Interviewer: The target is a BolA-like protein from Pseudomonadota: MSHTPTLERISQALEPIFPIELRFTDYTRPEAGRAPAAGSLYHLFVISRRFEGLPKIDRHRIVYEYLKPFIGHGIHNINMTLLAPSESRH

The starting antibody Fv, with VH and VL each numbered sequentially, is: VH: EVQLVQSGAEVKKPGESLKISCKGSGYTFTSYYIGWVRQMPGKGLEWMGIIDPDNSYIRYSPSFQGQVTISADKSITTAYLQWSSLKASDTAMYYCARAQPGNPGLFSHWGQGTLVTVSS VL: DIVMTQTPLSSPVTLGQPASISCRSSQSLLLFPGSNLLYWLQQRPGQPPRLLIYEGSNRASGVPDRFSGSGAGTDFTLKISRVEAEDVGVYYCMQTFYLPLTFGGGTKVEIK

The two are predicted to dock like this:
């Protein structure tokens, strides 16, 4: 199985938290431009009702658990923005 | 009081279409998911799929993908399960259940069930 | 898919005696410490399923304290400390860690 994280594979892994929005940017590719945080290879943006009422640490723990197949195998440095719908300003 | 009221029992022939309903009341319908569960006669429970009624996003069990359609009409607080062409093997009890926000498998409230009988 | 295996298939018990139901998953259901995505349902004869235990060990609202859930990871147990006549029915475990959601095959509790 490939260790390369793609939007499709990340989306499949996070299916159990029913993302309302999910964006995954791979800054190892030249066309992606500069990463938003120094040294980050990937940025993950997720809005999910699963995060409602949870502190940031627990949101990260949930996501890392589902992304375990990639951690250390294709994802070595990732920046995450994990929001509940109530935190999406619209 | 939270209630899920399902449509009545159905007796159908193979090849006929069918749409059964699950009406929620006593809560904000768009704040919870609705799941569908099949129980074949004398058998256990099978998850068919789940819908977020607020945006109509649906997830199907692979066993049911392409076999049924799950939908919802939030204006009348109702979820639906439908077949375009019933088979005898669709004979079963069908339950809807309300899933807690952020935990799509936490089925805290269940409908009474709709018995569907499909026979030649 | 995560396979959920329940034992026994049938548990005849004497009124007032304990019952113990086992559920084993083919993969760990531990999301983080204290949170196992494992649920127990009760289905009395002729009735829809009813939630008993959520996240491995937490009793749902209105569930008597004679019901308890324990275990972690891949091995879970539902115990009824003193079986009453109203406890007759089929008990299912269910996991919500991965889609599709999957149930155990059920354990029938009956009075002998």
């Amino acid at each position: 199985m490939s260790h390369t994280p793609t939007l499709e594979r990340i989306s499949q892994a996070l299916e159990p938290i029913f993302p309302i929005e999910l964006r995954f940017t791979d800054y190892t590719r030249p066309e992606a431009g500069r990463a938003p945080a120094a040294g980050s290879l990937y940025h993950l943006f997720v809005i999910s009702r699963r995060f409602e009422g949870l502190p940031k640490i627990d949101r990260h723990r949930i996501v890392y658990e589902y992304l375990k197949p990639f951690i250390g195998h294709g994802i070595h440095n990732i920046n995450m923005t994990l929001l509940a719908p109530s935190e999406s300003r619209h | 009081e939270v209630q899920l009221v399902q449509s009545g029992a159905e007796v159908k022939k193979p090849g006929e279409s069918l749409k059964i309903s699950c009406k929620g009341s006593g809560y904000t319908f768009t704040s919870y998911y609705i799941g569908w569960v099949r129980q074949m006669p004398g058998k256990g429970l099978e998850w068919m799929g789940i819908i977020d009624p607020d945006n109509s996003y649906i997830r199907y069990s692979p066993s049911f993908q392409g076999q049924v359609t799950i939908s919802a009409d939030k204006s009348i607080t109702t979820a639906y399960l439908q077949w375009s062409s019933l088979k005898a093997s669709d004979t079963a009890m069908y339950y809807c259940a309300r899933a807690q926000p952020g935990n799509p498998g936490l089925f805290s409230h269940w409908g009474q069930g709709t018995l569907v009988t499909v026979s030649s | 898919d995560i396979v959920m295996t329940q034992t026994p298939l049938s548990s005849p018990v004497t009124l007032g005696q304990p019952a113990s139901i086992s559920c084993r998953s083919s993969q760990s259901l531990l999301l983080f410490p204290g949170s196992n995505l494992l649920y127990w349902l009760q289905q009395r004869p002729g009735q829809p399923p009813r939630l008993l235990i959520y996240e491995g060990s937490n009793r749902a609202s209105g569930v008597p304290d004679r019901f308890s859930g324990s275990g972690a990871g891949t091995d879970f147990t539902l115990k009824i400390s003193r079986v009453e006549a109203e406890d007759v029915g089929v008990y299912y475990c269910m996991q919500t860690f991965y889609l599709p959601l999957t149930f155990g095959g059920g354990t029938k509790v009956e009075i002998k």

Designer: Every structure and binding effect described here comes from computational prediction, not laboratory measurement.

Interviewer: The first mutant combines VL Phe97Arg and VL Leu101Asn. The phenylalanine rests against the target's Glu65 and Tyr66, with a backbone hydrogen bond to the latter, while the leucine has no steady contact. Is it worth synthesizing for tighter binding?

Designer: No, it is predicted to bind worse. No reliable bound arrangement emerges, so I can't describe new contacts or say which swap is responsible.

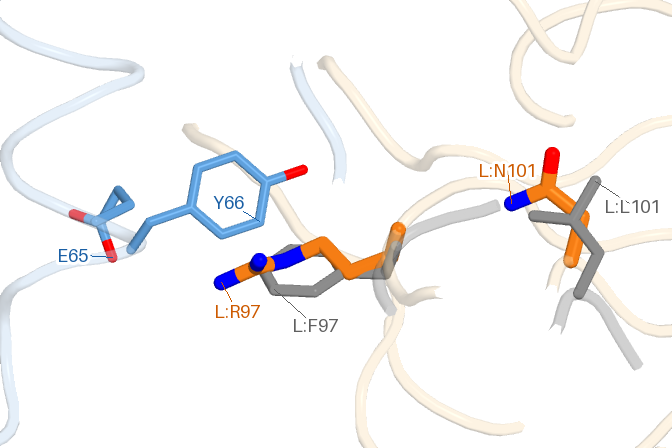
VL Phe97Arg and VL Leu101Asn near target Glu65 and Tyr66, with old side chains gray, new ones orange and target residues blue. In every panel, a dashed line is a polar contact in that particular model; a bond that most other predictions lack is treated as absent in the text.

Interviewer: VH Gly102 makes a backbone hydrogen bond to the target's Arg50. Does binding survive VH Gly102Pro intact?

Designer: No, predicted binding weakens, and the antibody's placement becomes uncertain. Proline restricts the backbone far more than glycine, which the starting interface may accommodate poorly.

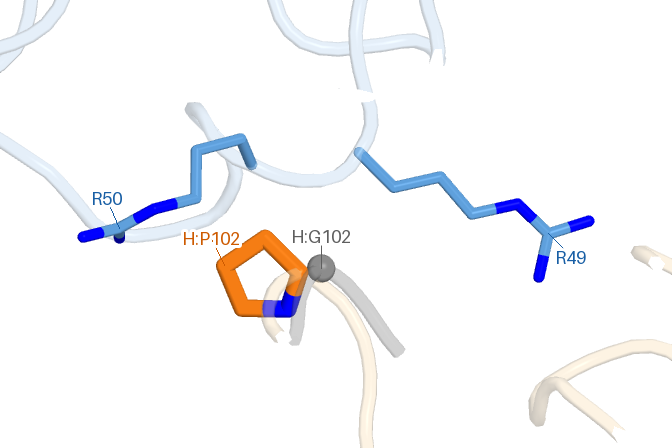
VH Gly102Pro beside target Arg49 and Arg50.

Interviewer: VH Arg59 touches the target's Phe18 and forms a salt bridge with its Glu15, while VL Tyr98 lies against its Tyr66. With VH Arg59Glu and VL Tyr98Asn, does the antibody attach better?

Designer: No, it is expected to attach less well, and no trustworthy complex appears. A glutamate facing Glu15 could turn attraction into repulsion, though losing the tyrosine ring may also matter.

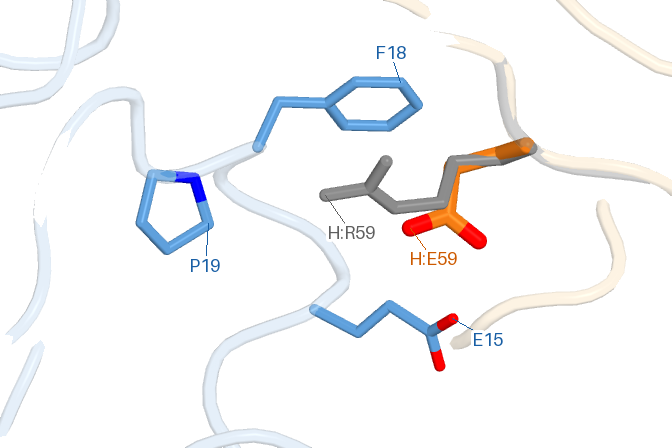
VH Arg59Glu, overlaid on the earlier design's pose, with target Glu15, Phe18 and Pro19.

Interviewer: Back to VL Phe97, against the target's Glu65 and Tyr66. How would you classify the effect of VL Phe97Lys?

Designer: Predicted binding is greatly increased, and this becomes the working design. Lysine keeps the packing and backbone hydrogen bond and adds a salt bridge to Glu65, while VL Leu99 gains contact with the target's Pro16. Its slender chain probably supplies the packing while its charged tip pairs with the acid. The earlier arginine is also positive, but its accompanying swap prevents a clean comparison.

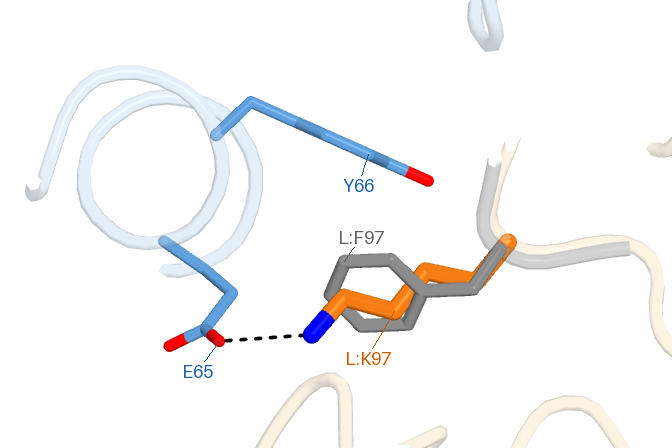
VL Phe97Lys beside target Glu65 and Tyr66.

Interviewer: Is VH Ser31Lys together with VH Gly102Pro worth making? The serine grazes the target's Arg49, and the glycine has that backbone bond to Arg50.

Designer: Probably not; computed binding looks unchanged, so neither is kept. The lysine also only grazes Arg49, and the proline rests against Arg50 in place of the hydrogen bond. Perhaps VL Lys97 makes proline easier to tolerate, although VH Lys31 could contribute too.

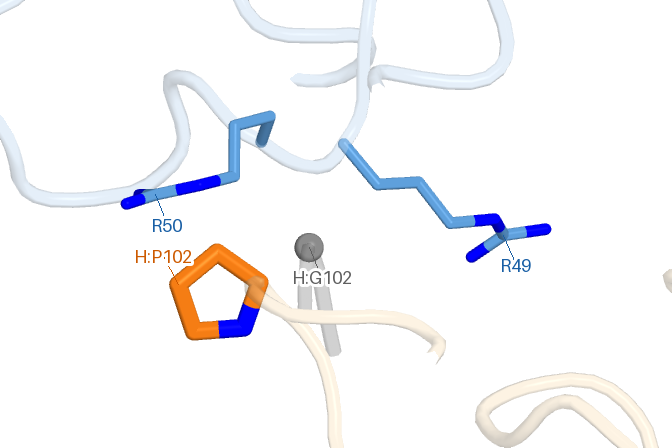
VH Gly102Pro with target Arg49 and Arg50.

Interviewer: VH Pro101 just brushes the target's Arg49. Does binding hold up after VH Pro101Tyr?

Designer: Yes, it is predicted to stay about level, and the working design stands. Tyrosine settles against Arg49, but VH Thr30 loses its backbone hydrogen bond to that arginine and VH Tyr33 loses contact with it. The gain and losses may cancel.

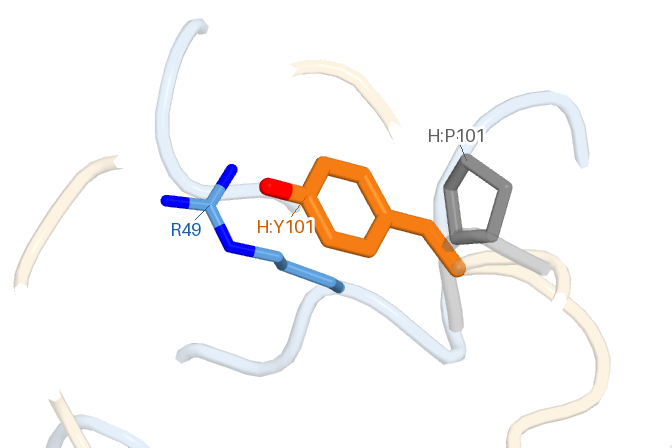
VH Pro101Tyr beside target Arg49.

Interviewer: VH Tyr57 touches the target's Ile20, and VL Lys97 pairs with its Glu65. Do VH Tyr57Leu and VL Lys97Trp improve attachment?

Designer: No, the modelled antibody attaches less well. Leucine touches Ile20 and the target's Phe18, which VH Asp52 now also meets. Tryptophan keeps the packing and backbone bond but lacks the salt bridge, while VL Leu31 loses target Tyr66 and VL Leu99 loses Phe18. The missing charge is a plausible cause, though the swaps aren't separated.

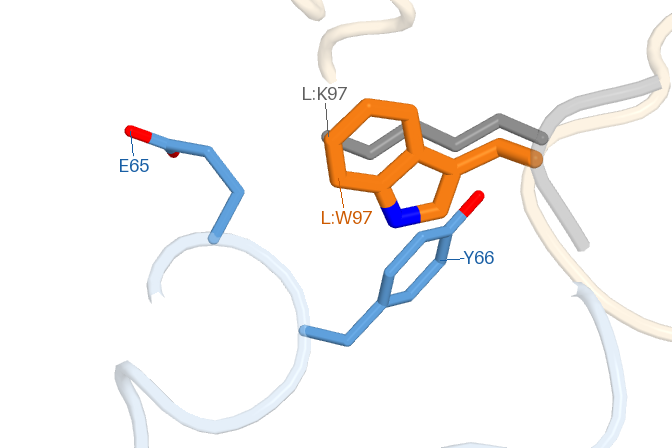
VL Lys97Trp beside target Glu65 and Tyr66.

Interviewer: VL Phe32 sits against the target's Arg61 and Ile62. With VL Phe32Leu, is binding increased, decreased or unchanged?

Designer: Increased, in the prediction, so it joins VL Lys97 in the working design. Leucine retains both contacts and also reaches the target's Asp58. A branched side chain may fit this stretch of helix better than a flat ring.

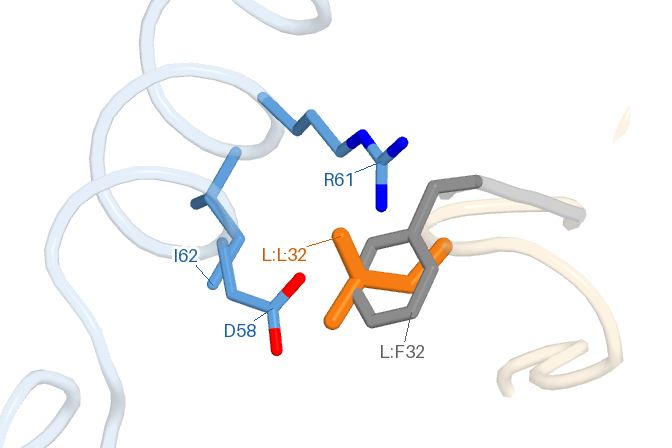
VL Phe32Leu with target Asp58, Arg61 and Ile62.

Interviewer: VH Asp54 forms a salt bridge with the target's Arg49. Would VH Asp54Phe be worth synthesizing?

Designer: Probably not; predicted binding is about the same, so the aspartate stays. Phenylalanine hardly reaches Arg49. VH Asp52 also pairs with that arginine, which may make one bridge dispensable.

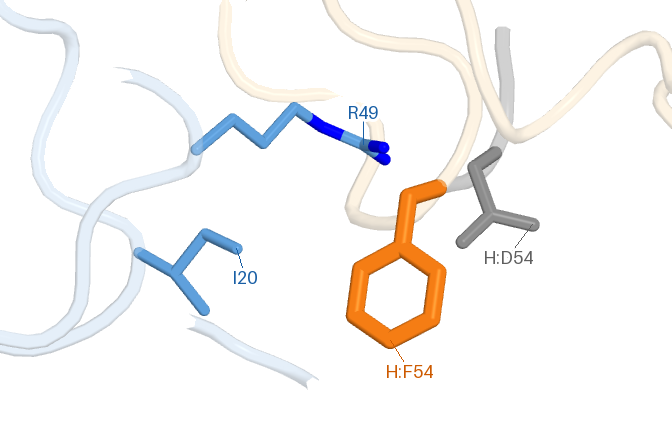
VH Asp54Phe with target Ile20 and Arg49.

Interviewer: VL Lys97 contacts the target's Glu65 and Tyr66, but also lies near its similarly charged Lys68. Does binding survive VL Lys97Tyr intact?

Designer: No, it is expected to weaken. Tyrosine keeps the Tyr66 contacts and offers Glu65 a hydrogen bond instead of a salt bridge. VH Pro101 also loses target Arg49, and VL Leu99 loses target Pro16. The charge pair seems to outweigh any relief from repulsion by Lys68.

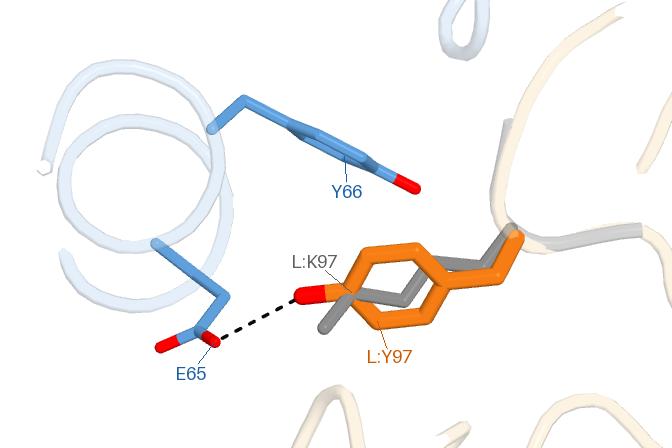
VL Lys97Tyr beside target Glu65 and Tyr66.

Interviewer: VH Asp52 supplies the other salt bridge to the target's Arg49. Does the antibody attach better after VH Asp52Pro?

Designer: No, it is predicted to attach about as before, and the swap is left out. Proline has no steady target contact, and VH Thr30 and VH Pro101 lose their hold on Arg49. The remaining VH Asp54 may be enough there.

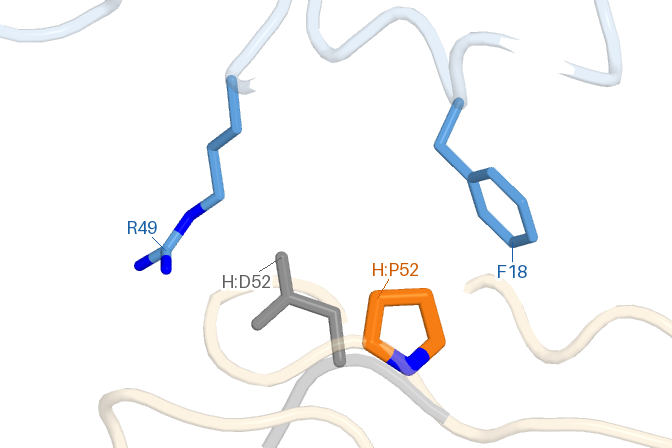
VH Asp52Pro with target Phe18 and Arg49.

Interviewer: VH Tyr33 touches the target's Phe18 and Arg49, and VL Leu32 its Asp58, Arg61 and Ile62. How do you classify VH Tyr33Leu with VL Leu32Ala?

Designer: Computed binding is sharply decreased. The new VH leucine only skims Phe18, and the alanine makes no lasting contact. Smaller side chains probably leave gaps at two separate patches, but I can't apportion the loss.

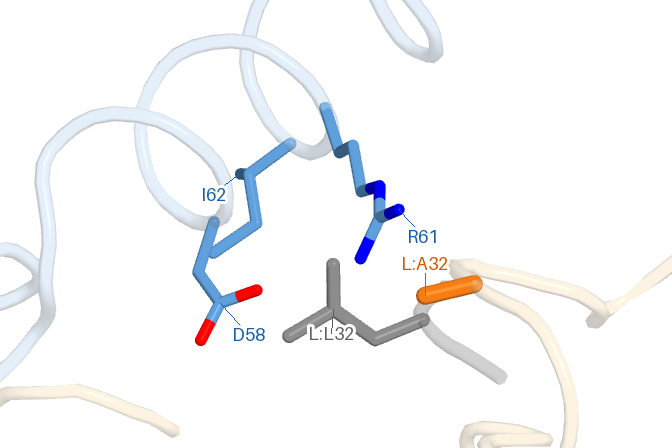
VL Leu32Ala with target Asp58, Arg61 and Ile62.

Interviewer: Is VL Lys97His worth making? It replaces the lysine that lies along the target's Tyr66 and pairs with its Glu65.

Designer: No, it is predicted to bind far worse. Histidine keeps the packing and backbone bond, but the salt bridge goes, as does the contact between VL Leu31 and Glu65. Histidine is mostly uncharged at neutral pH, which again points to charge. The contacts don't explain why it fares so much worse than tyrosine.

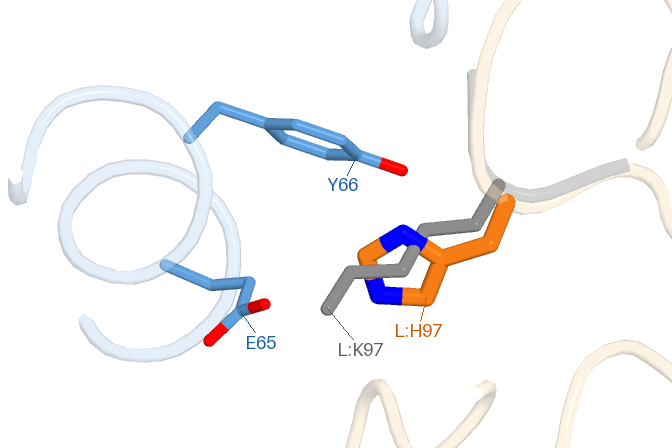
VL Lys97His beside target Glu65 and Tyr66.

Interviewer: In the working design, VH Arg59 pairs with the target's Glu15, leans on its Phe18 and hydrogen-bonds to its Pro19 backbone. Does binding withstand VH Arg59Pro?

Designer: No, modelled binding weakens greatly. Proline retains only the Phe18 contact, and VH Tyr57 now touches that ring too. Extra packing apparently can't replace the arginine's polar interactions, and proline may also strain the backbone.

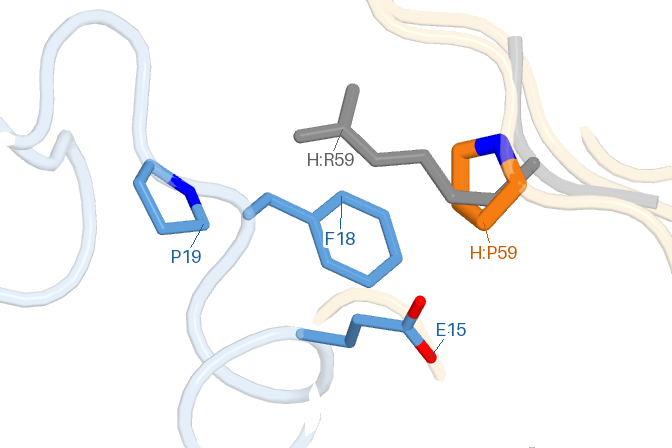
VH Arg59Pro with target Glu15, Phe18 and Pro19.

Interviewer: VL Leu31 nestles among the target's Ile62, Glu65 and Tyr66. Is attachment better with VL Leu31Arg?

Designer: No, it is predicted to be much poorer, with no dependable bound structure. Despite the nearby glutamate, this spot probably needs a compact nonpolar group, and a long, charged arginine would be costly to bury.

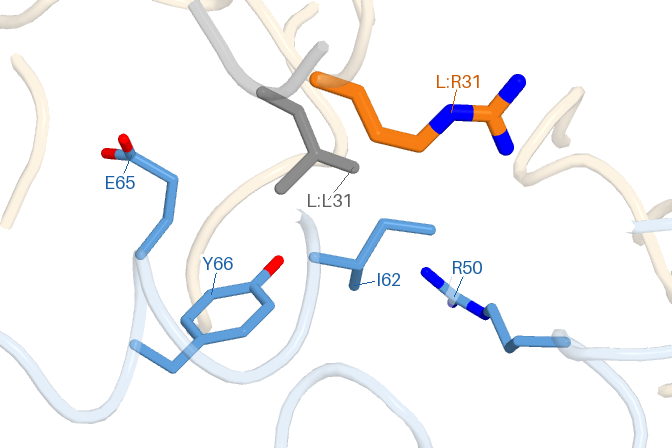
VL Leu31Arg with target Arg50, Ile62, Glu65 and Tyr66.

Interviewer: VH Pro101 now rests against the target's Arg49, while VL Leu101 has no steady contact. Which way does binding go with VH Pro101Tyr plus VL Leu101Phe?

Designer: Predicted binding increases, and both enter the working design. Tyrosine lies against Arg49, which again loses VH Thr30 and VH Tyr33, and phenylalanine lightly brushes the target's Phe18. The tyrosine alone is neutral in an earlier design, so the phenylalanine or the combination may matter. These modest contacts don't clearly explain the gain.

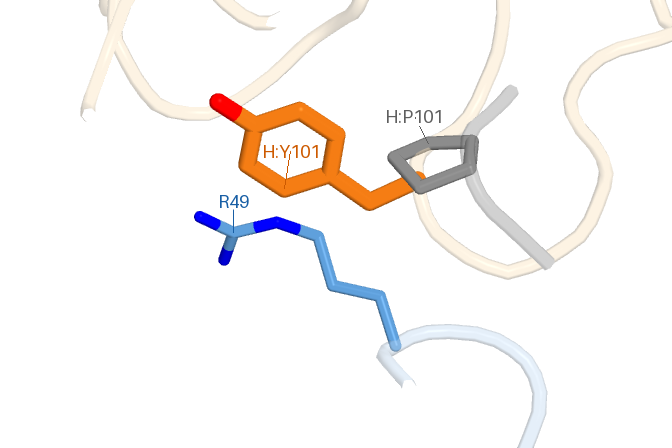
VH Pro101Tyr with target Arg49.

Interviewer: VH Tyr33 still touches the target's Phe18. Is VH Tyr33Ile worth synthesizing?

Designer: No, it is expected to bind worse. Isoleucine has no stable contact, VH Asp54 loses its salt bridge, and VH Arg59 loses target Phe18 and Pro19. Meanwhile, VH Thr30 and VH Ser31 gain backbone hydrogen bonds to target Arg49, and VH Tyr101 gains a hydrogen bond to target Glu52. The original ring may help position its neighbours.

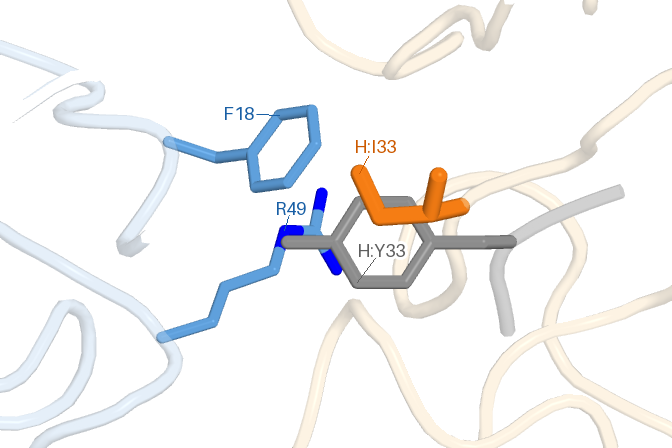
VH Tyr33Ile with target Phe18 and Arg49.

Interviewer: VH Tyr101 lies against the target's Arg49, and VL Tyr98 against its Tyr66. Does binding come through VH Tyr101Glu and VL Tyr98Phe intact?

Designer: No, computed binding weakens. Glutamate makes no steady contact despite the nearby arginine, though VH Thr30 and VH Tyr33 regain Arg49. Phenylalanine leaves Tyr66 and only grazes the target's Pro16. Either loss of packing could be responsible.

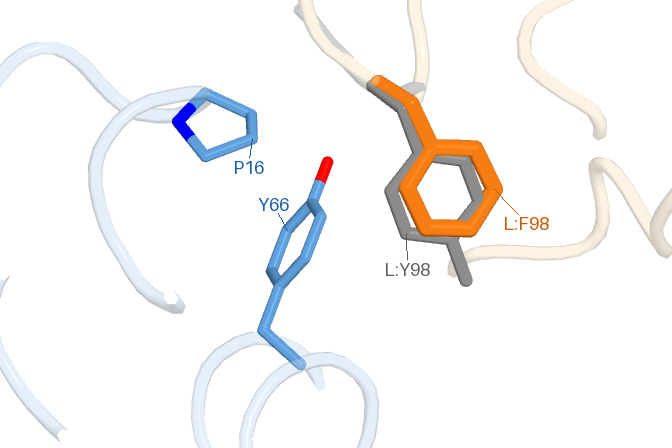
VL Tyr98Phe with target Pro16 and Tyr66.

Interviewer: Which design comes out best overall?

Designer: The one carrying VH Pro101Tyr, VL Phe32Leu, VL Phe97Lys and VL Leu101Phe. It is predicted to bind far better than the start, with a confidently modelled interface.

Its sequence is: VH: EVQLVQSGAEVKKPGESLKISCKGSGYTFTSYYIGWVRQMPGKGLEWMGIIDPDNSYIRYSPSFQGQVTISADKSITTAYLQWSSLKASDTAMYYCARAQYGNPGLFSHWGQGTLVTVSS VL: DIVMTQTPLSSPVTLGQPASISCRSSQSLLLLPGSNLLYWLQQRPGQPPRLLIYEGSNRASGVPDRFSGSGAGTDFTLKISRVEAEDVGVYYCMQTKYLPFTFGGGTKVEIK

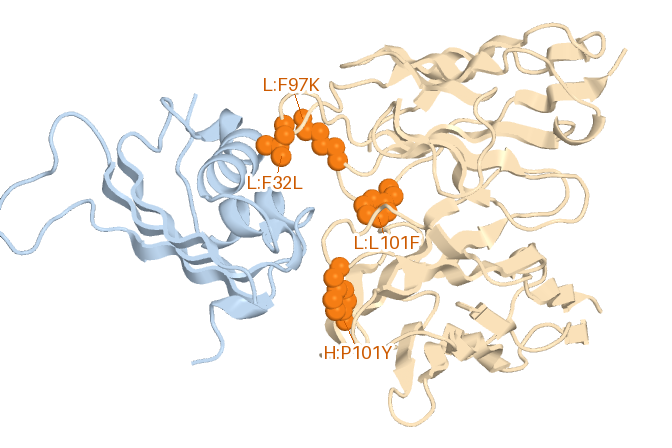
The whole final complex, with the target pale blue, the binder pale orange and side chains that differ from the start as orange spheres.

Interviewer: What does this target want from a binder?

Designer: On the target's helical face, from Asp58 to Tyr66, the predictions favor close packing and a well-placed positive charge. That means lysine at VL 97 to pair with Glu65, and leucines at VL 31 and VL 32 around Ile62. VL Tyr98 against Tyr66 looks worth retaining, though it is only ever changed alongside another residue.

Around the target's Glu15, Phe18 and Pro19, they favor arginine at VH 59 for its salt bridge and hydrogen bond, with VH Tyr33, VH Ile50, VH Pro104 and VL Leu99 surrounding the Phe18 ring. The target's Arg49 is more forgiving. Either VH Asp52 or VH Asp54 can go individually, and tyrosine at VH 101 is favored there when paired with phenylalanine at VL 101.

The predictions argue against uncharged rings at VL 97, arginine at VL 31, proline at VH 59 and smaller aliphatic residues at VH 33. Paired swaps also cast doubt on alanine at VL 32 and glutamate at VH 59. A nearby opposite charge is not enough to justify a charged residue; the favored one forms its salt bridge while preserving the packing already there.